Reading mutations at the interface of a minibinder and a PIN family toxin

The starting design is a helical minibinder of 66 residues that rests against its target mainly through its first and third helices. The target is the PIN family toxin component of a toxin-antitoxin system from Chloroflexota, and the sequence shown may be one domain of that protein. All structures here are computed models of the two proteins together, and all binding outcomes are predicted from them rather than measured.

Target sequence: MKPGEGRLMRAVIDINILLRMAANGEHSPLMIAWMESRFQLFLSDEIMEELEIVLKRPGIQRFVRGRRGDQFKGTLRERAAFVKPAGEAPRCRDPKDDVVLATAVSAQADFLVTADKDLYDDPELVAQMHELGIQVVLPPAFLRQLPEK

Starting binder sequence: QPLTPAEQERQAYRRMLQGEFSRILRENPEPGGMSADEAVKAFMDFFGFAPDAEALLKQAYDRVKQ

In silico complex, binder last:
């Protein structure tokens, strides 16, 4: 049995999924798992900055009302671990996704939780991330892999 | 023919999205005055999924707004 068995799974979650966590609050399985400390969430300032921009969009505010968005941002700042994006990381065609990939590499994440087809459906990128010890997964697969409780 | 593991995962994700969207709509029957098309498009722009998921989300919207 390894020293530190039971260490927390390390995850980076892309912005679109973070928005859904905020929108669903206590009904989000990812939010519940996070609040129950079933995994450690990693962010970078760059991801946080993009999230702040997106939360101000009127279309998004219809799904994530301002008060809920502010509370979620506060929770992220308080509970998430912040790292600087790695200088070298697998790249994606979309520059926004480069920051998420670099953050996952720097965090030494076990999982990158995403539904972006440019990430999830790119076999070469997925293989590169897997070589670094990072599984690129959709949310249901991530949740199934977390320790219960 | 049985679904591959990847197809099962995508199907599970679509079900999760549909449930989330339906809940949001029930809690916000008129989400800022958006039309059905606008609401589905906005939701999809941030979650990215296949066109058949779009049809399922539009059906969910229509049922909630009925």
């Amino acid at each position: 049995m390894k020293p530190g068995e039971g260490r927390l799974m390390r995850a980076v979650i892309d912005i679109n999924i973070l928005l859904r966590m905020a929108a669903n609050g206590e009904h989000s399985p990812l939010m519940i798992a996070w609040m129950e400390s079933r995994f450690q969430l990693f962010l970078s300032d760059e991801i946080m900055e993009e999230l702040e921009i997106v939360l101000k969009r009127p279309g998004i505010q219809r799904f994530v009302r301002g008060r809920r968005g502010d509370q979620f941002k506060g929770t992220l700042r308080e509970r998430a671990a912040f790292v600087k994006p790695a200088g070298e990381a697998p790249r994606c065609r979309d520059p926004k996704d480069d920051v998420v990939l670099a953050t996952a590499v720097s965090a030494q994440a076990d999982f990158l939780v995403t539904a972006d087809k440019d990430l999830y459906d790119d076999p070469e990128l997925v293989a590169q991330m897997h070589e670094l010890g990072i599984q690129v997964v959709l949310p249901p697969a991530f949740l199934r892999q977390l320790p219960e409780k | 023919q049985p679904l591959t593991p990847a197809e099962q995962e995508r199907q599970a994700y679509r079900r999760m999205l549909q449930g989330e969207f339906s809940r949001i709509l029930r809690e916000n029957p008129e989400p800022g005055g958006m039309s059905a098309d606008e609401a589905v498009k906005a939701f999809m722009d941030f979650f990215g999924f296949a066109p058949d998921a779009e049809a399922l989300l539009k059906q969910a919207y229509d049922r909630v707004k009925q």

Along the binder's first helix, E9, A12, Y13 and M16 cover the target's stretch from L138 to A141. The target's R20 takes a hydrogen bond from binder Y13 and a salt bridge from binder E20, while binder R23 reaches the target's N24 and H27. Binder residues I24, M34, A42 and F43 gather around the target's F63. On the third helix, binder F46 lies against target L19 and I60, and binder F47 against target R20. Each design below is compared with the parent sequence, meaning the best one so far, which at first is the starting design.

The first design combines L17P in the first helix with M34S in a loop, and it is predicted to weaken binding greatly. In the parent sequence, L17 touches the target's R20, and M34 lies against the target's R62 and F63. The mutant cannot be placed reliably on the target, so its new contacts are unknown. Proline lacks the backbone hydrogen that a helix uses for bonding, and serine offers little of methionine's nonpolar surface, so either could contribute. Neither mutation is kept.

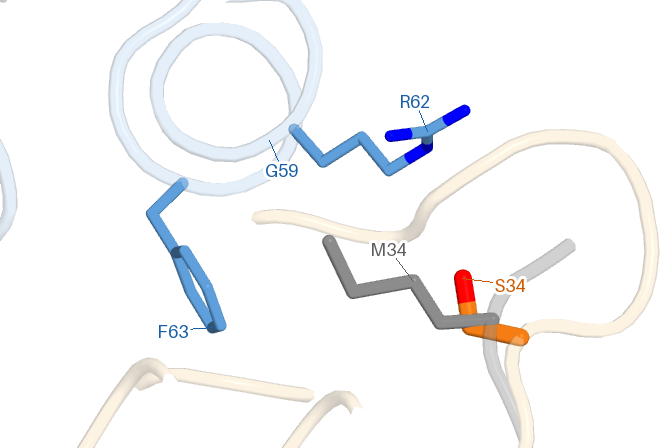
M34S near target G59, R62 and F63, with the variant laid onto the earlier design's pose, the old side chain in gray, the new one in orange and target residues in blue. In every panel, a dashed line is a polar contact in that particular model; the discussion ignores those that don't recur across predictions.

F46Y, in the third helix, is expected to leave affinity about the same. The phenylalanine contacts target L19 and I60, whereas the tyrosine contacts G59 and I60, and binder I24 and F47 pick up some packing nearby. The added hydroxyl appears to be accommodated without finding a hydrogen bond partner on the target. The parent sequence stays as it is.

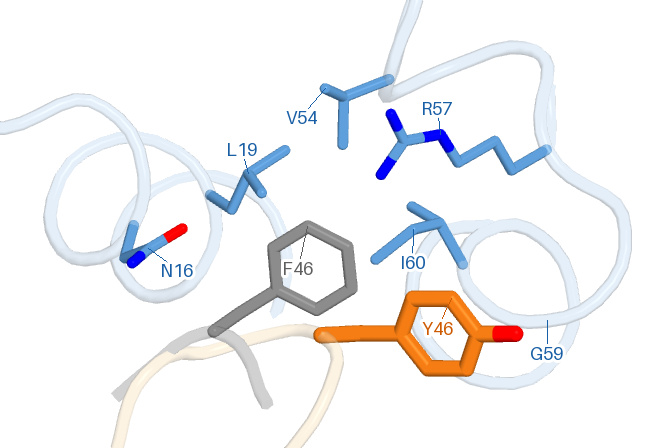
F46Y with target residues including L19, G59 and I60.

Pairing R23Y in the first helix with F46S is predicted to strengthen binding. Binder R23 hydrogen bonds to target N24 and touches H27, while the tyrosine lies against both and hydrogen bonds to H27. The serine gives up the ring's contacts with target L19 and I60, but bonds to the backbone of target G59 and touches F63. Binder F47 also reaches that phenylalanine. A small polar side chain may suit this exposed piece of backbone, although the gain cannot be assigned to either mutation alone. Both enter the parent sequence.

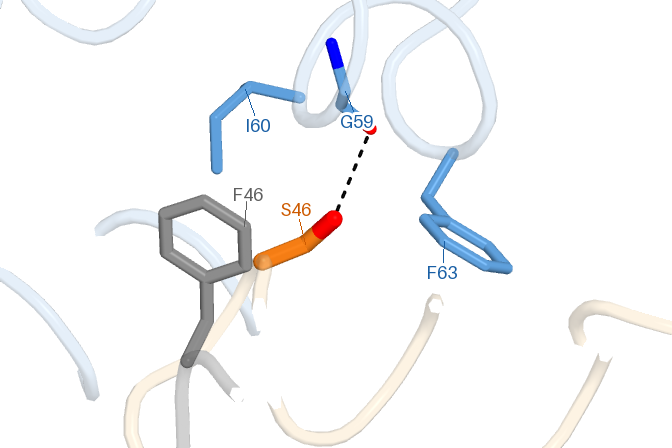
F46S beside target G59, I60 and F63, with the old binder laid onto the new pose.

P31I, in the second helix, is expected to enhance affinity greatly. The proline has no lasting contact with the target, but the isoleucine settles against target R62 and F63. Binder N28 and E30 also engage R62, the former through a hydrogen bond to its backbone, while binder I24 loses some packing. The likely benefit is more nonpolar cover for the target's aromatic ring and arginine stem, and removing proline may also let the neighboring backbone adjust. P31I is carried forward.

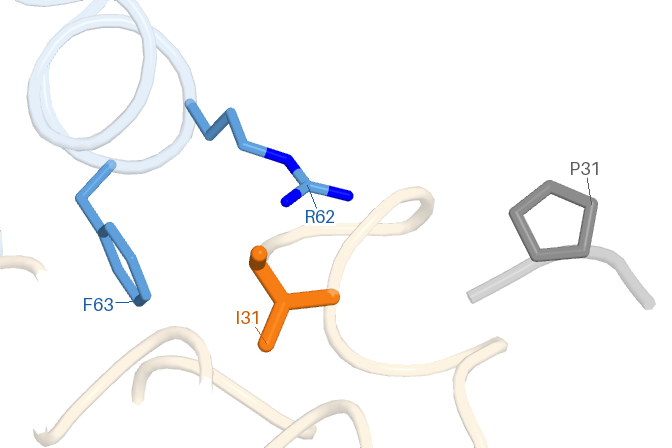
P31I beside target R62 and F63, with the old binder laid onto the new pose.

In the loop after the third helix, F49I is predicted to strengthen binding. The phenylalanine leans on target R20, which the isoleucine only grazes. The gains appear elsewhere: binder R10 meets target Y120, binder I24 meets target N24, and the backbone of binder F47 hydrogen bonds to target N16. One reading is that a less bulky residue here lets the rest of the binder seat better. F49I joins R23Y, P31I and F46S in the parent sequence.

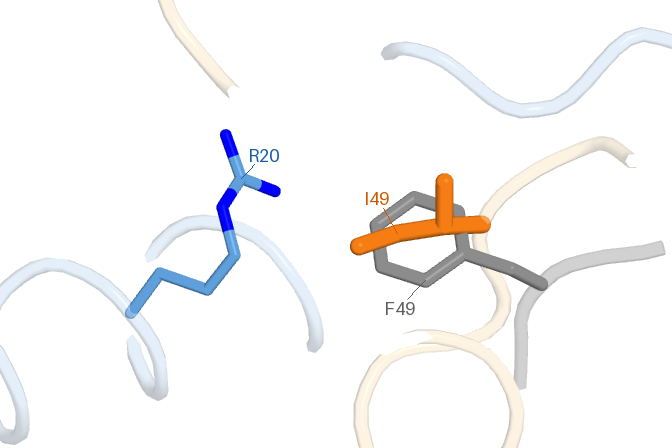
F49I and the target's R20.

E20W, in the first helix, is expected to reduce affinity sharply. Both side chains touch target R20 and N24, but tryptophan cannot form the salt bridge to R20, and new backbone hydrogen bonds do not appear to compensate. Binder Y13 and F43 also lose their packing against that arginine, which suggests that the large ring disturbs the arrangement around it. The mutation is dropped.

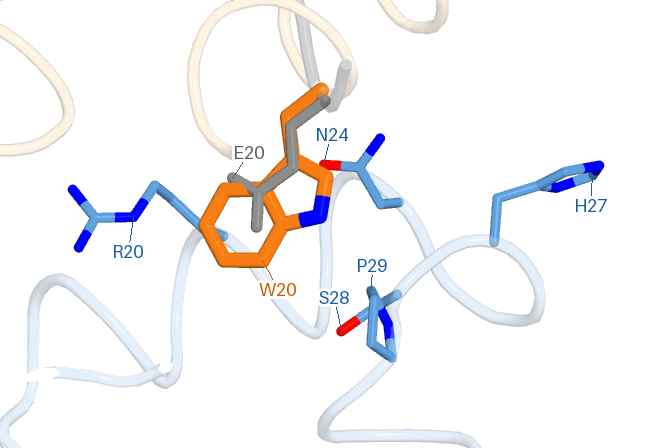
E20W among target R20, N24, H27, S28 and P29.

At the same position, E20N leaves predicted binding essentially unchanged. Asparagine replaces the salt bridge to target R20 with a hydrogen bond and still touches target N24. A neutral polar group therefore seems able to stand in for the charge. The bond from binder F47 to target N16 also disappears at no evident cost. The parent sequence retains E20.

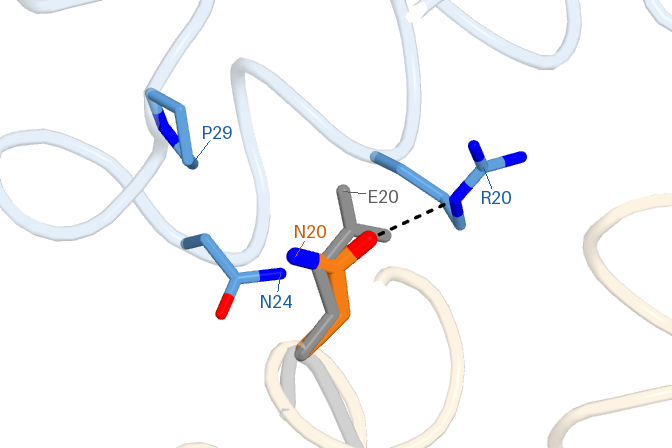
E20N with target R20, N24 and P29.

A design carrying I24Q in the first helix and F47P in the third is predicted to weaken binding severely. Like the isoleucine, the glutamine touches target F63, and it adds hydrogen bonds to target N24 and the backbone of A23. Binder F47 spans target L19, R20, I60 and F63, whereas proline reaches only N16 and I60. The bond from binder S46 to target G59 is lost as well. Lost aromatic packing and a strained helix are plausible causes, but a polar glutamine in a nonpolar cluster could share the blame. Neither mutation is retained.

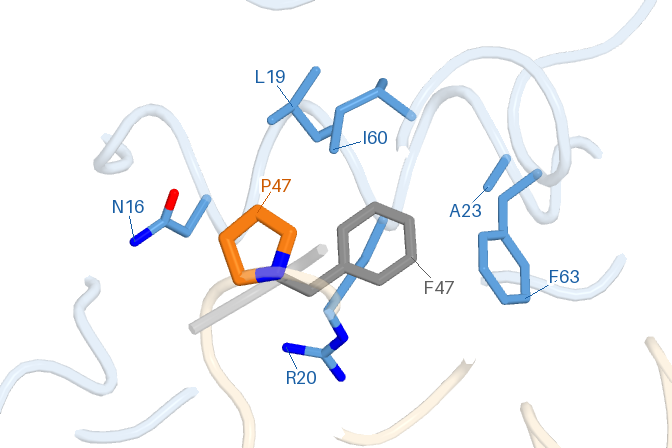
F47P with target residues including N16, L19, R20, I60 and F63.

Together, Y13R and M34S are expected to reduce affinity. On the first helix, Y13 hydrogen bonds to target R20 and fits against R20, A115, L138, P139 and P140. The arginine keeps only the L138 contact and brings a positive charge to a site that already has one. In the loop, serine loses methionine's contact with target R62. Both mutations remove packing, so their shares of the loss cannot be separated, and the parent sequence is unchanged.

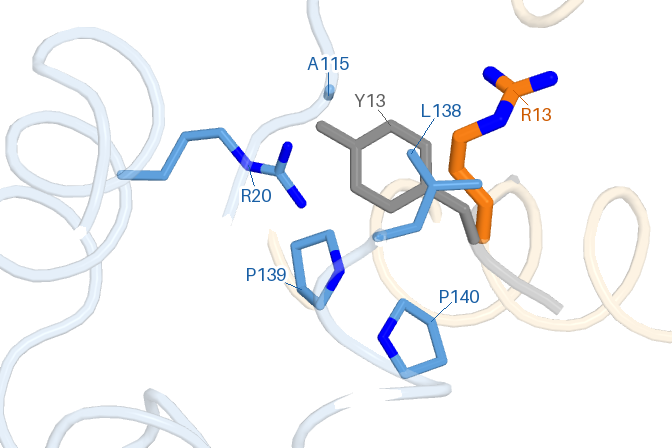
Y13R among target R20, A115, L138, P139 and P140.

R10L, early in the first helix, makes little difference to predicted affinity. The arginine rests on target Y120, while the leucine only brushes Y120 and L138. This contact appears to contribute little, and the mutation is not adopted.

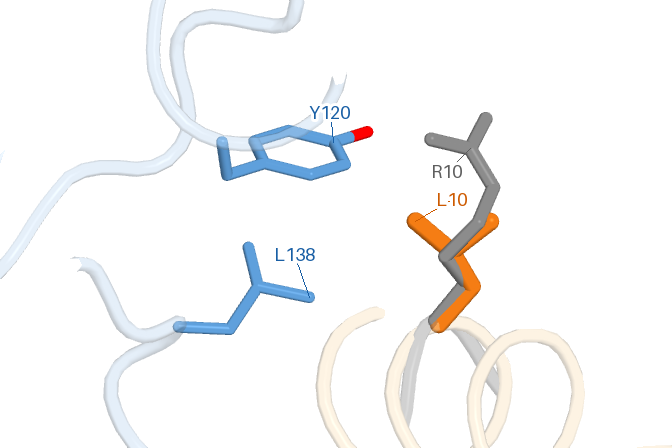
R10L near target Y120 and L138.

With I31M, binding is predicted to stay about level. The isoleucine touches target R62 and F63, and the methionine keeps only F63. Considered alongside the original proline, this suggests that what counts is a hydrophobic side chain able to reach the target's ring, with some freedom in its shape. I31 remains in the parent sequence.

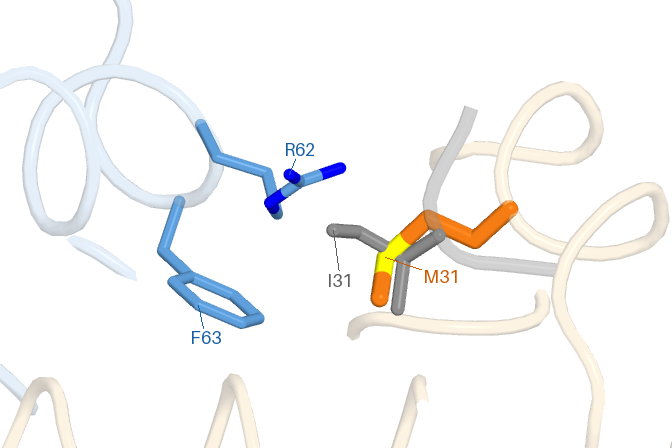
I31M beside target R62 and F63.

I49V is expected to have no appreciable effect on affinity. The isoleucine's faint contact with target R20 gives way to no persistent contact at all. This fits the idea that the benefit of F49I comes from removing the ring, since neither smaller residue does much at the interface. The parent sequence keeps I49.

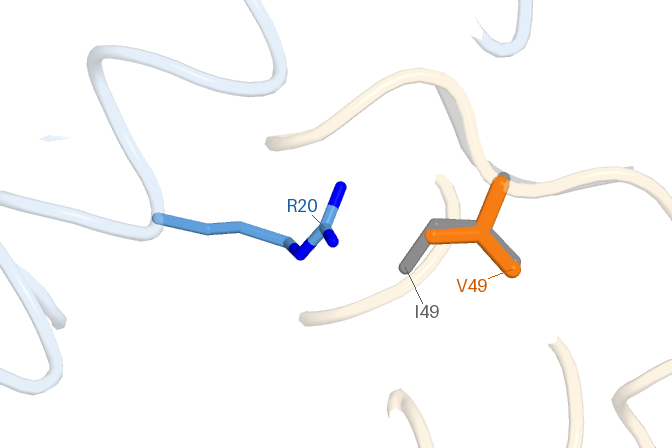
I49V and the target's R20.

A12Y, in the first helix, is predicted neither to strengthen nor to weaken binding noticeably. The alanine touches target P140, and the tyrosine extends to target R144 as well. There seems to be room for a large side chain here, but added contact need not be useful contact. The mutation is not carried forward.

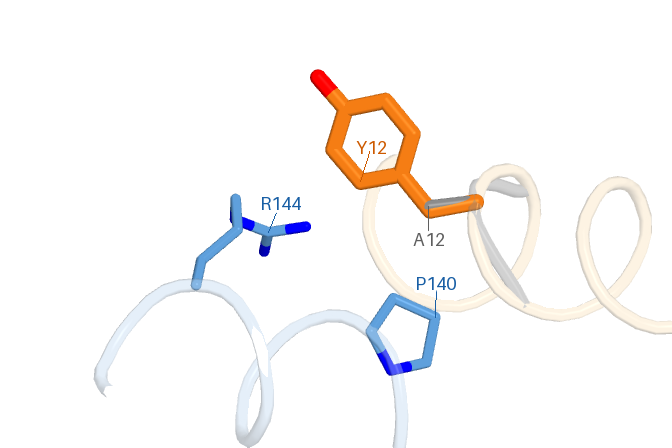
A12Y next to target P140 and R144.

In the third helix, F43V is expected to reduce affinity greatly. The phenylalanine bridges target R20 and F63, while the valine reaches only F63, and neighboring binder A42 loses its own contact with that ring. A new salt bridge from binder D52 to target K117 does not offset the change. Valine is probably too short to connect the two target side chains, and its branching near the backbone is also less favorable in a helix. F43 stays.

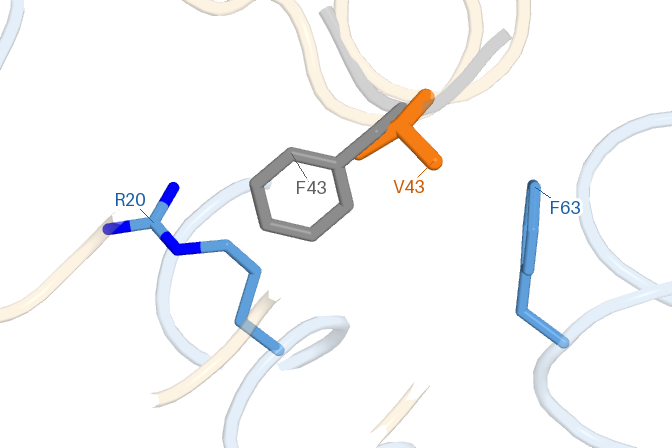
F43V with target R20 and F63.

E20S leaves expected affinity close to that of the parent sequence. Serine gives up the glutamate's salt bridge and packing with target R20 and hydrogen bonds to target N24 instead. Since glutamate, asparagine and serine all fare alike, the predicted penalty for tryptophan more likely reflects its bulk or nonpolar character than the missing charge. The parent sequence again keeps E20.

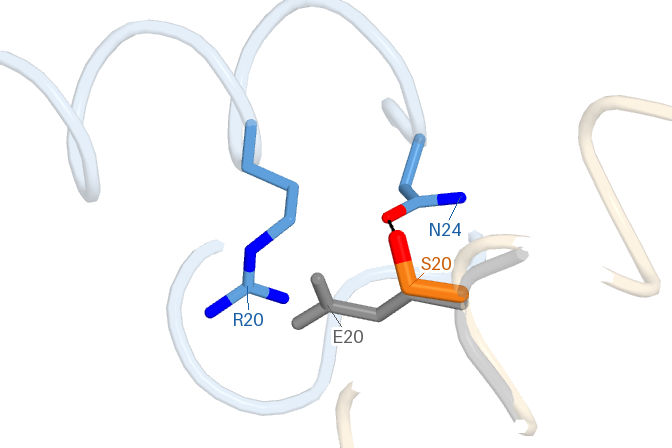
E20S beside target R20 and N24.

F47V is predicted to weaken binding by a wide margin. The valine still touches target L19, R20 and F63, but it misses I60, and its backbone hydrogen bond moves from target N16 to R20. Binder F43 also loses target R20, and binder S46 loses its bond to target G59. Those last two losses also occur in the design containing F47P, suggesting that the ring both fills this site and holds its neighbors in position. The mutation is set aside.

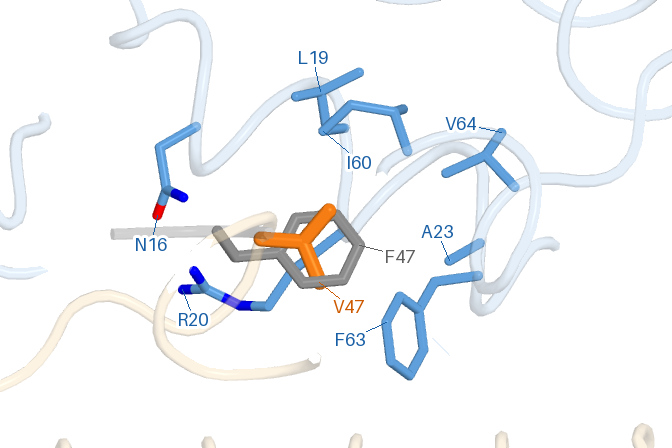
F47V with target residues including N16, L19, R20, I60 and F63.

Y23F is expected to leave affinity much as it is. Phenylalanine preserves the tyrosine's packing on target N24 and H27 while losing the hydrogen bond to H27. The hydroxyl thus appears dispensable when the ring is present. Y23 remains in the parent sequence.

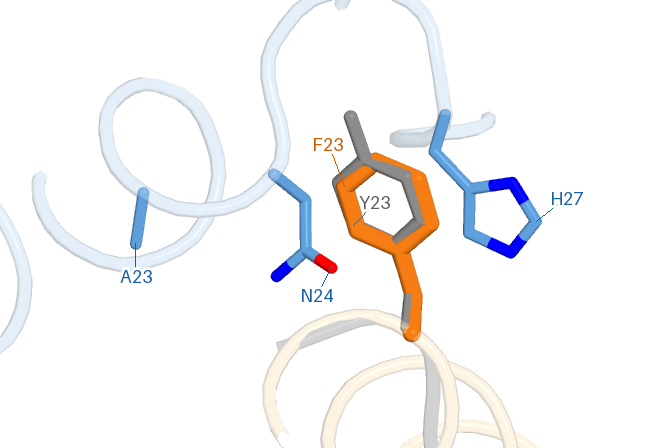
Y23F near target A23, N24 and H27.

The best design overall carries R23Y, P31I, F46S and F49I. It is predicted to bind far more strongly than the starting design, and its interface is modeled with confidence.

Final binder sequence: QPLTPAEQERQAYRRMLQGEFSYILRENPEIGGMSADEAVKAFMDSFGIAPDAEALLKQAYDRVKQ

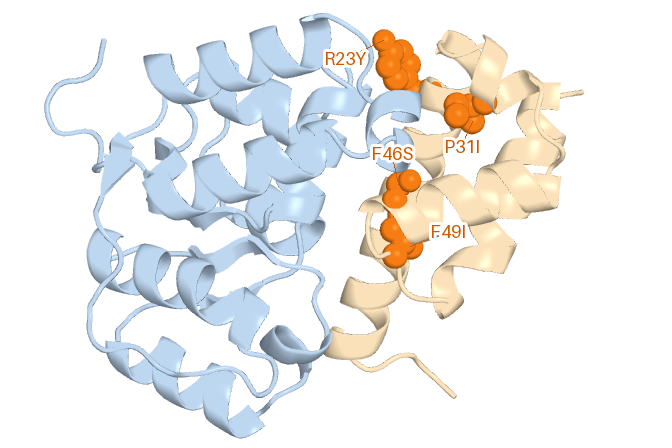
The whole final complex, with the target in pale blue, the binder in pale orange and the side chains that differ from the start as orange spheres.

The predictions favor a binder that surrounds the target's R20 and F63. Phenylalanines at binder positions 43 and 47 each touch both, and a hydrophobic residue such as isoleucine or methionine at position 31 adds cover for F63. Tyrosine at binder position 13 links target R20 to the patch from L138 to P140, although its contribution is not isolated. An aromatic ring at binder position 23 and serine at 46 are favored as a pair. Binder position 20 accepts a small or medium polar side chain, acidic or neutral, position 49 does better with isoleucine or valine than with phenylalanine, and positions 10 and 12 tolerate the substitutions tried.

The predictions argue against shrinking binder F43 or F47 to valine and against placing tryptophan at position 20. With less certainty, because the mutations come in pairs, they also disfavor proline at helical positions 17 and 47, arginine at 13, glutamine at 24 and serine at 34. On this target, an extra hydrogen bond or salt bridge is not predicted to make up for lost packing around R20 and F63.